# Designing a minibinder for a Mycena antibiotic biosynthesis monooxygenase

Target sequence: MPSSEVSLALFVPLIAKTDRVDDVAGFLGKGYELVQAEPDTIQWFGAKYDDHTPPTFLILDTFRAEEGRGAHLTGKVAEALLANADALLAAGPEIAKAVVLANNVRDTSAGVKNGLRVLLEAKPETVEAVREFLTGALPLVEDEPETLVWYALEFPGTNRFAIVDFFADDAGRTAHLNGEVAEALFANADMLLATPPDVKKISVVAANVKV

Starting minibinder: DEFAIRARVEAFADEIVKELYENFDDRTLRRYIRELRALERAAERRRGGNRRSRRLLRLLKWLIFWFRFALKHPGIDRDDFFTFLRFIVRLFRR

Backbone model:
Amino acid sequence: MPSSEVSLALFVPLIAKTDRVDDVAGFLGKGYELVQAEPDTIQWFGAKYDDHTPPTFLILDTFRAEEGRGAHLTGKVAEALLANADALLAAGPEIAKAVVLANNVRDTSAGVKNGLRVLLEAKPETVEAVREFLTGALPLVEDEPETLVWYALEFPGTNRFAIVDFFADDAGRTAHLNGEVAEALFANADMLLATPPDVKKISVVAANVKV
Amino acid sequence: DEFAIRARVEAFADEIVKELYENFDDRTLRRYIRELRALERAAERRRGGNRRSRRLLRLLKWLIFWFRFALKHPGIDRDDFFTFLRFIVRLFRR
Repeated sequence: MPSSEVSLALFVPLIAKTDRVDDVAGFLGKGYELVQAEPDTIQWFGAKYDDHTPPTFLILDTFRAEEGRGAHLTGKVAEALLANADALLAAGPEIAKAVVLANNVRDTSAGVKNGLRVLLEAKPETVEAVREFLTGALPLVEDEPETLVWYALEFPGTNRFAIVDFFADDAGRTAHLNGEVAEALFANADMLLATPPDVKKISVVAANVKV
Repeated sequence: DEFAIRARVEAFADEIVKELYENFDDRTLRRYIRELRALERAAERRRGGNRRSRRLLRLLKWLIFWFRFALKHPGIDRDDFFTFLRFIVRLFRR
């Protein structure tokens, strides 16, 4: 039984203007405050890509059903993002709807510090195979106690997928990168993917993890 | 029960890889798909709801899918496929 019953997500990279990086981080702090009042936004993460140019942040949030995602998209967090986009972002936000293929969410009460965001592009003929790989990886993830949060995402109508995960510290992230999920992904990348996996280290700015 | 199903898969682990490596053809793939589907159905009926039961069932479904993938893609790189198959088989033992 999964620890949460989320089935939908929004994947929202935010490309900050180079002189507004701290302001975007502050906005994510505001988003954290606002999202606490959204009972149907089950998990919400604001993160920054480590050592990335242009400076880029990520909002990832999850929902049990379309009604909750719809409420979030018309809610105060979304309103604030759109109201501030011209001032803060080098390009308008692209809000990507995703399906949660699989997830594992452990106790995060001690906090999550960092994570990984992995983009995957299937070959046209292997979309089903990538989907099956990601769902089949869940047992491996369940055996990684330091992988506190893990999502496999599909962007419907595309060949694109993502893995987003979060850890308490650098040791947990390193254990995951050296673990069986990572090994299996890279062992079958040439068979399944049009391009190599696009792996980014990320640092958590704020997280609201409801169950 | 799931112990019996798991034990059966583990007993076939090296034999499955060796036989399929020596006889990588549609006939052998279809035979193992039939055997794995029988194990899958047995696991579905006896599912205990715990993590270990869910893991066994997911791995069986994963193996069945990948064998069917090999049938659909006869030009698959054989070394890549067997490298990945050995990873899956090891997962049953962990």

All structures and binding outcomes here are computed predictions, not measurements.

## The binder's helices 3 and 4

Step 1. What do the binder mutations Arg55Tyr + Phe84Ile + Phe87His do to the interaction?

Prediction: They loosen it, and the starting design remains the current lead. Arg55, on helix 3, had touched target Pro139 and formed a salt bridge with target Asp143, which tyrosine cannot do. On helix 4, Phe84 had packed against target Phe133 and Asn188, and Phe87 against target Glu183 and Ala187. The variant has no reliable pose, so the cause stays open.

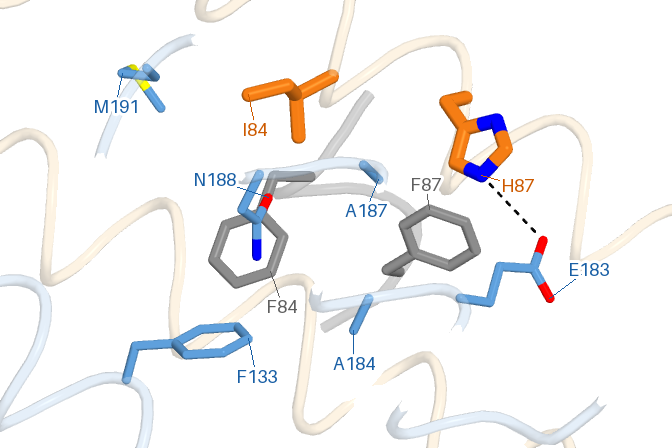
Phe84Ile and Phe87His near target Phe133, Glu183 and Ala187, with old side chains gray, new ones orange and target residues blue. Only one of the repeated predictions is pictured each time, with dashes for its possible hydrogen bonds; the text follows the consensus of the predictions, so the two can differ.

Step 2. If the current lead acquires Arg55Asn + Lys72Arg + Arg90Ala, which way would binding move?

Prediction: Downward, most likely, so the set is dropped. Lys72, on helix 3, only grazed target Glu128, but Arg55 and helix 4's Arg90 paired with target Asp143 and Glu183, respectively. Removing positive charges opposite acidic residues is a plausible cause, though the new binding geometry is uncertain.

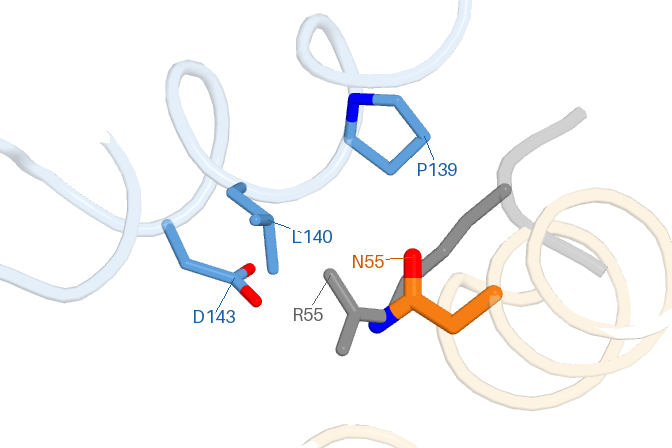
Arg55Asn beside target Pro139, Leu140 and Asp143.

Step 3. Can Asp80Tyr + Phe84Tyr + Phe87Lys be regarded as beneficial for engaging the target?

Prediction: No, the combination is detrimental and is discarded. All three sit on helix 4, where Asp80 barely reached target Asp190. Tyr84 adds a hydroxyl to a ring that lay against target Phe133, and Lys87 puts a charge where a ring met target Ala187. Either may disturb packing, but no dependable pose emerges to show it.

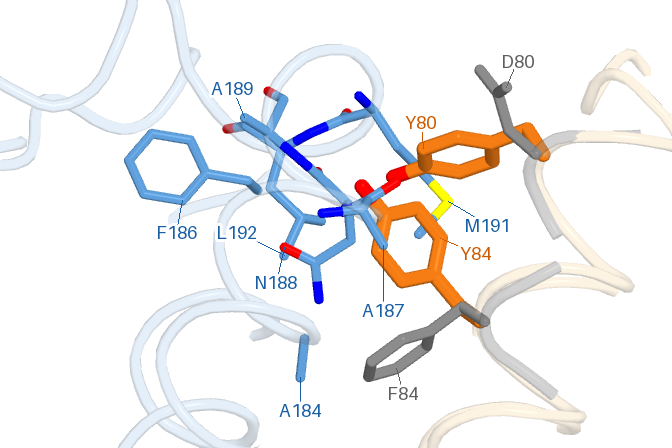
Phe84Tyr and Asp80Tyr, overlaid on the earlier pose, near target Ala187, Asn188 and Met191.

## Helix 3 and the loop that follows

Step 4. What does Arg58Gln do to the interaction?

Prediction: It tightens it, and this variant becomes the current lead. On helix 3, Arg58 had hydrogen-bonded to the backbone of target Thr135 and rested on target Pro139. Gln58 gives up that bond and packs on target Gly136 as well as Pro139. A shorter, neutral side chain may fit this uncharged patch better. Binder Arg54 also gains a salt bridge to target Glu142, although binder Asp80 now sits near the like charge of target Asp190.

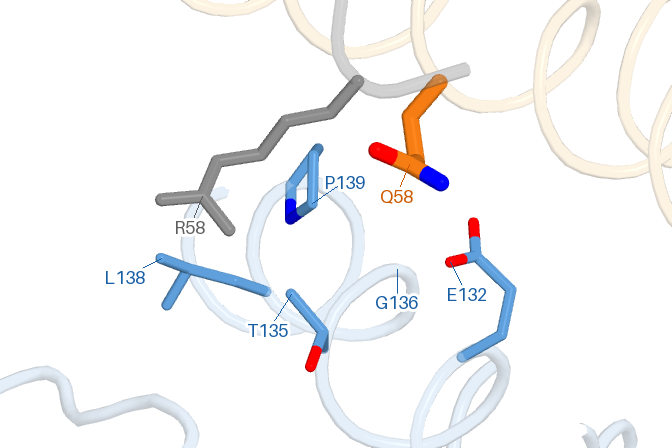
Arg58Gln beside target Thr135, Gly136 and Pro139.

Step 5. Suppose the current lead takes on Lys72Tyr + His73Lys + Arg90Gly. Where would binding go?

Prediction: Sharply downward, and none of these is kept. Lys72 had brushed target Glu128, and His73, in the loop, had packed on target Glu125. Glycine at 90 cannot form a salt bridge and tends to destabilize helices. These are only candidate causes, since the variant cannot be placed with confidence.

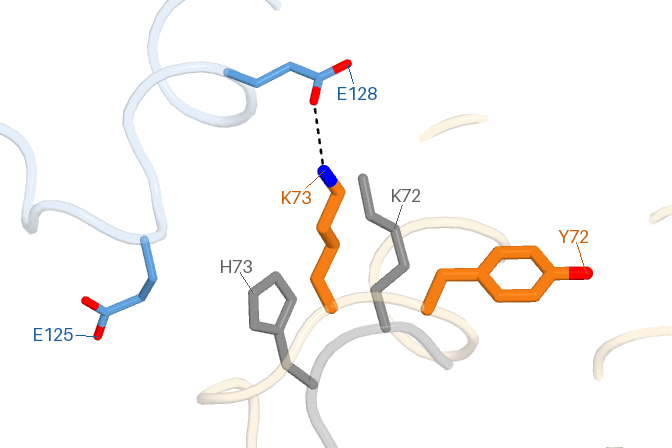
His73Lys and Lys72Tyr near target Glu125 and Glu128.

Step 6. Is Lys72Tyr beneficial on its own?

Prediction: No, it is detrimental, and the current lead stands. Tyr72 makes no lasting contact with the target, and binder Phe84 loses its packing on target Phe133. Lysine's charge may have helped near target Glu128 despite their slight contact. The drop is smaller than in step 5, suggesting that the other mutations there added harm.

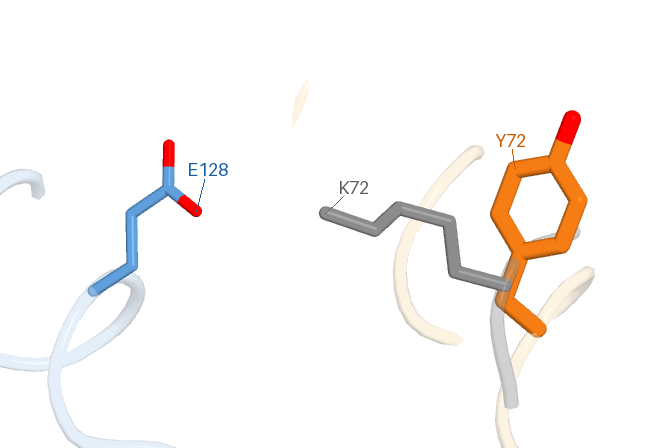
Lys72Tyr near target Glu128.

## Helix 4 and the target's acidic patch

Step 7. How does Ile76Val + Phe87Val + Leu91Gln affect the interaction?

Prediction: It tightens it greatly, and all three enter the current lead. In the loop, Val76 keeps isoleucine's contact with target Met191. On helix 4, Val87 covers target Glu183 and Ala184, as phenylalanine did. Gln91 still touches target Leu140, but hydrogen-bonds to target Glu180 where leucine merely packed.

Binder Trp62 gains a hydrogen bond to the backbone of target Glu132, binder Trp66 trades target Met191 for Phe133, and binder Phe81 reaches Met191. Binder Arg55 and Gln58 lose contact with target Glu180 and Gly136, respectively. Less bulk and better polar matching may let the helices settle, but no single mutation can take the credit.

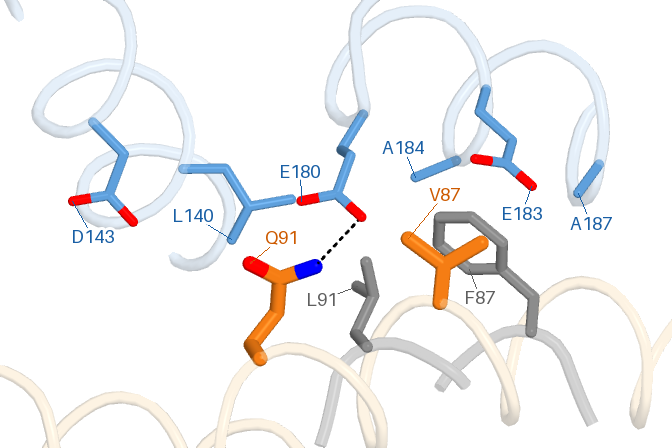
Phe87Val and Leu91Gln among target Leu140, Glu180, Glu183 and Ala184.

Step 8. With Phe3Glu + Arg51Leu + Phe65Tyr added, which way would binding move?

Prediction: Probably nowhere, so the current lead is unchanged. Position 3, on helix 1, makes no steady target contact either way. On helix 3, Leu51 exchanges arginine's salt bridges to target Glu142 and Asp143 for packing on those residues and Pro139. Tyr65 keeps target Ala129 and Glu132 but loses Glu128. Binder Arg55 gains a salt bridge to target Glu180 while binder Arg90 loses one, so gains and losses may cancel.

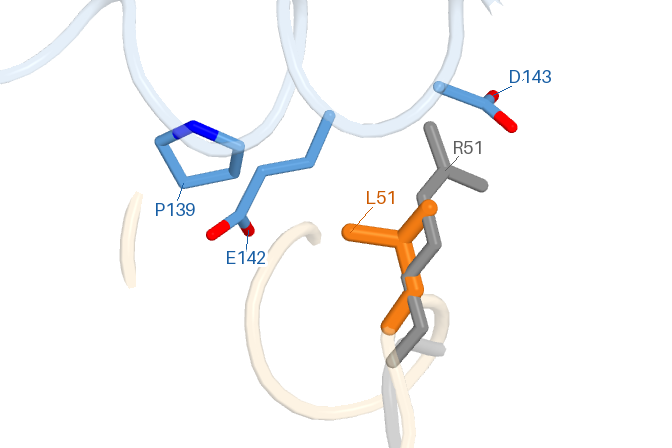
Arg51Leu near target Pro139, Glu142 and Asp143, with the old binder overlaid on the new pose.

Step 9. Does Phe69Lys + Phe84Val + Arg94Phe help engage the target?

Prediction: No, it is strongly detrimental and is set aside. Phe69, on helix 3, had covered target Thr126, Ala129, Met191 and Leu192, a largely nonpolar surface that should suit lysine poorly. Phe84 had spanned target Phe133, Ala184, Ala187, Asn188 and Met191, a long reach for valine. The terminal Arg94 had formed salt bridges with target Asp143 and Glu180. No trustworthy pose shows which loss matters most.

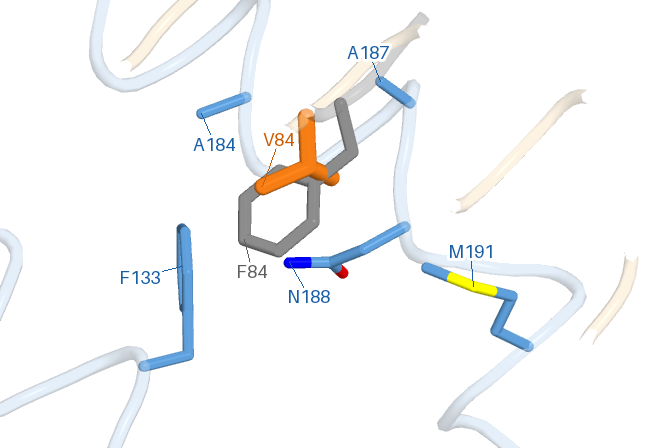
Phe84Val, overlaid on the earlier pose, near target Phe133, Ala187 and Met191.

Step 10. What does Arg94His do to the interaction?

Prediction: Nothing notable; the interaction holds, and the current lead keeps arginine. His94 only skims target Asp143 and Glu180, so arginine's salt bridges appear dispensable. Ion pairs at a chain end are often mobile and exposed to water, which may explain this.

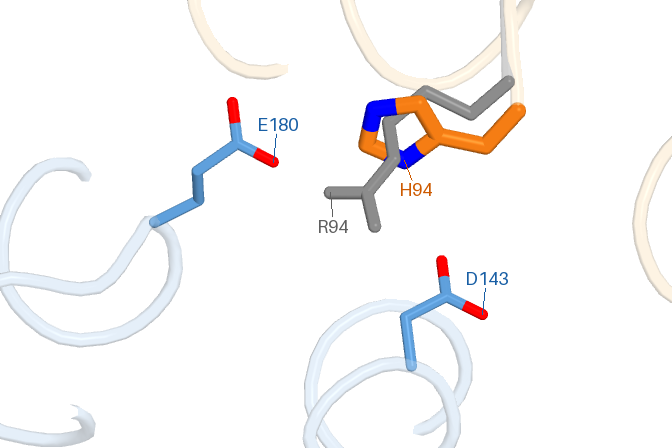
Arg94His near target Asp143 and Glu180.

Step 11. If the current lead gains Arg51Gln + Phe84Trp + Arg94Tyr, where would binding head?

Prediction: Steeply downward, so the set is rejected and yields no credible pose. Arg51 had paired with target Glu142 and Asp143, and Arg94 with target Asp143 and Glu180. Each has been replaced before without evident cost, though losing both could matter. Tryptophan may also be too large for Phe84's place between target Phe133 and Ala187.

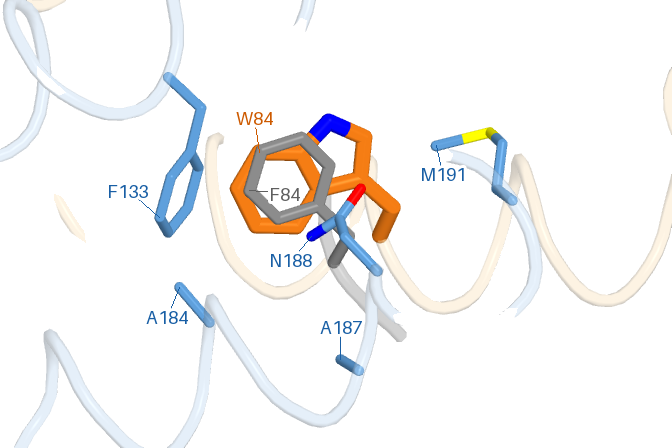
Phe84Trp among target Phe133, Ala184, Ala187, Asn188 and Met191.

Step 12. Can Arg55Asn + Trp62Gln + Phe84Leu be considered beneficial?

Prediction: No, it is highly detrimental, and the current lead stays. Trp62, on helix 3, had lain across target Phe133, Gly136, Ala137 and Leu140 while bonding to the backbone of target Glu132. Glycine and alanine leave room for a broad ring, which glutamine lacks. Arg55's salt bridge to target Asp143 and Phe84's ring also go, and with the pose unresolved, their effects cannot be separated.

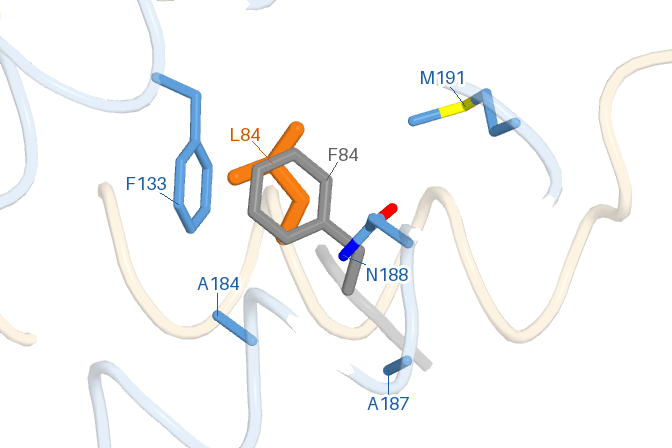
Phe84Leu near target Phe133, Ala187 and Met191.

Step 13. What does Phe3Glu + Arg51Leu + Thr83Lys do to the interaction?

Prediction: It tightens it, and all three join the current lead. Glu3 makes no steady target contact, Leu51 again swaps salt bridges for packing on target Pro139, Glu142 and Asp143, and Lys83, on helix 4, touches target Ala187 as threonine did. Binder Arg55 gains target Glu180, while binder Arg90 and Gln91 lose polar contacts to it.

Compared with step 8, this variant retains Phe65 and adds Lys83, and either could make the difference. Lysine may complement the target's acidic surface, but its contacts alone do not explain the gain.

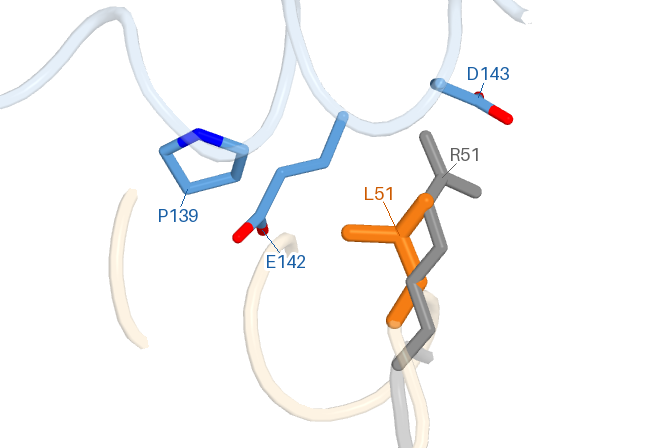
Arg51Leu beside target Pro139, Glu142 and Asp143, with the old binder superposed on the new pose.

## Around the target's Phe133 and Met191

Step 14. Should the current lead acquire Glu2Ile + Arg54Lys + Trp66Phe, which way would binding move?

Prediction: It most likely stays flat, and the mutations are not adopted. Position 2, on helix 1, has no steady target contact. On helix 3, Lys54 preserves the salt bridge to target Glu142 and adds packing on target Pro139. Phe66 keeps target Ala129 and Leu192 while trading Phe133 for Met191. Conserving charge and aromatic character seems to suffice.

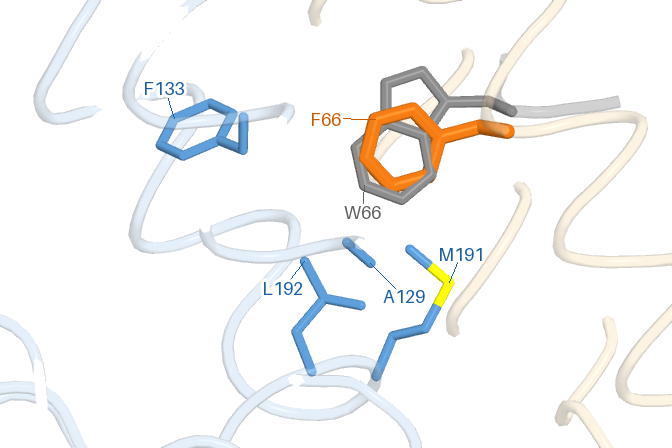
Trp66Phe among target Ala129, Phe133, Met191 and Leu192.

Step 15. Is Asp25Ser + Leu29Lys + Trp66Phe beneficial for engagement?

Prediction: No, it is inconsequential, and the current lead is retained. Positions 25, in a loop, and 29, on helix 2, make no stable target contact before or after. Phe66 again shifts from target Phe133 to Met191, supporting the inference that either ring serves here.

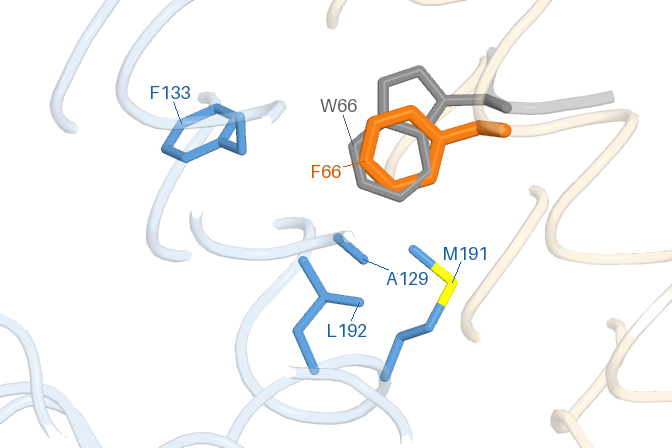
Trp66Phe beside target Ala129, Phe133, Met191 and Leu192.

Step 16. What happens to the interaction with Leu51Gln + Arg54Gln + Phe84Asp?

Prediction: It loosens greatly, and the variant, which finds no convincing pose, is dropped. Gln51 replaces the leucine against target Pro139, and Gln54 cannot keep the salt bridge to target Glu142. Asp84 would put a charge where a ring met target Phe133 and Met191, which is probably costly, though not tested alone.

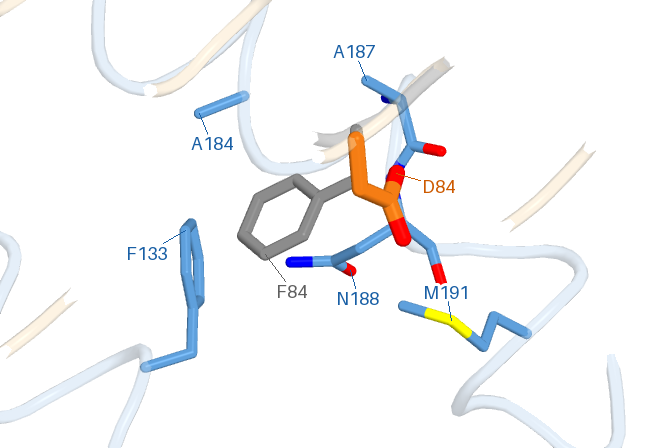
Phe84Asp, overlaid on the earlier pose, near target Phe133, Ala187 and Met191.

## What the target wants

The best design comes from step 13 and carries Phe3Glu + Arg51Leu + Arg58Gln + Ile76Val + Thr83Lys + Phe87Val + Leu91Gln. It is predicted to bind far better than the start, with a confidently modelled interface.

Final sequence: DEEAIRARVEAFADEIVKELYENFDDRTLRRYIRELRALERAAERRRGGNLRSRRLLQLLKWLIFWFRFALKHPGVDRDDFFKFLRVIVRQFRR

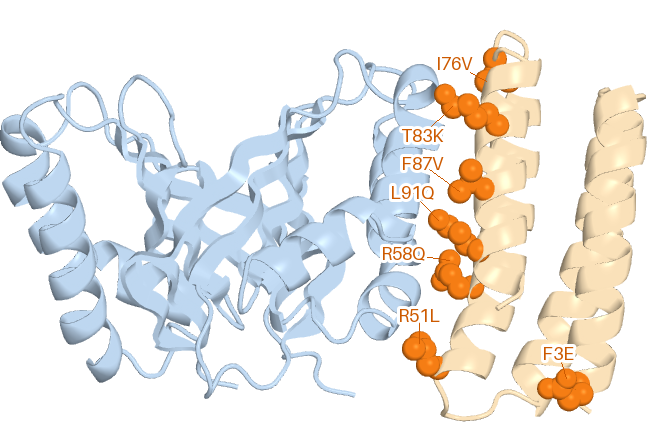
The final complex, with the target pale blue, the binder pale orange and side chains that differ from the start as orange spheres.

The predictions favor an aromatic core of binder Trp62, Phe65, Phe69, Phe84 and either tryptophan or phenylalanine at 66, covering the target's nonpolar surface around Ala129, Phe133, Met191 and Leu192. Every variant replacing Phe84 fares worse, although each carries other mutations too.

Around that core, they favor positive charge at binder positions 54, 55 and 90, facing target Glu142, Asp143, Glu180 and Glu183, while the salt bridges from 51 and 94 appear individually dispensable. Glutamine suits binder position 58, against target Gly136 and Pro139. Val76, Val87 and Gln91 are favored as a group, as are Glu3, Leu51 and Lys83.

The predictions argue against tyrosine at binder position 72 and, less directly, against putting polar side chains in the aromatic core or removing several positive charges opposite the target's acidic residues.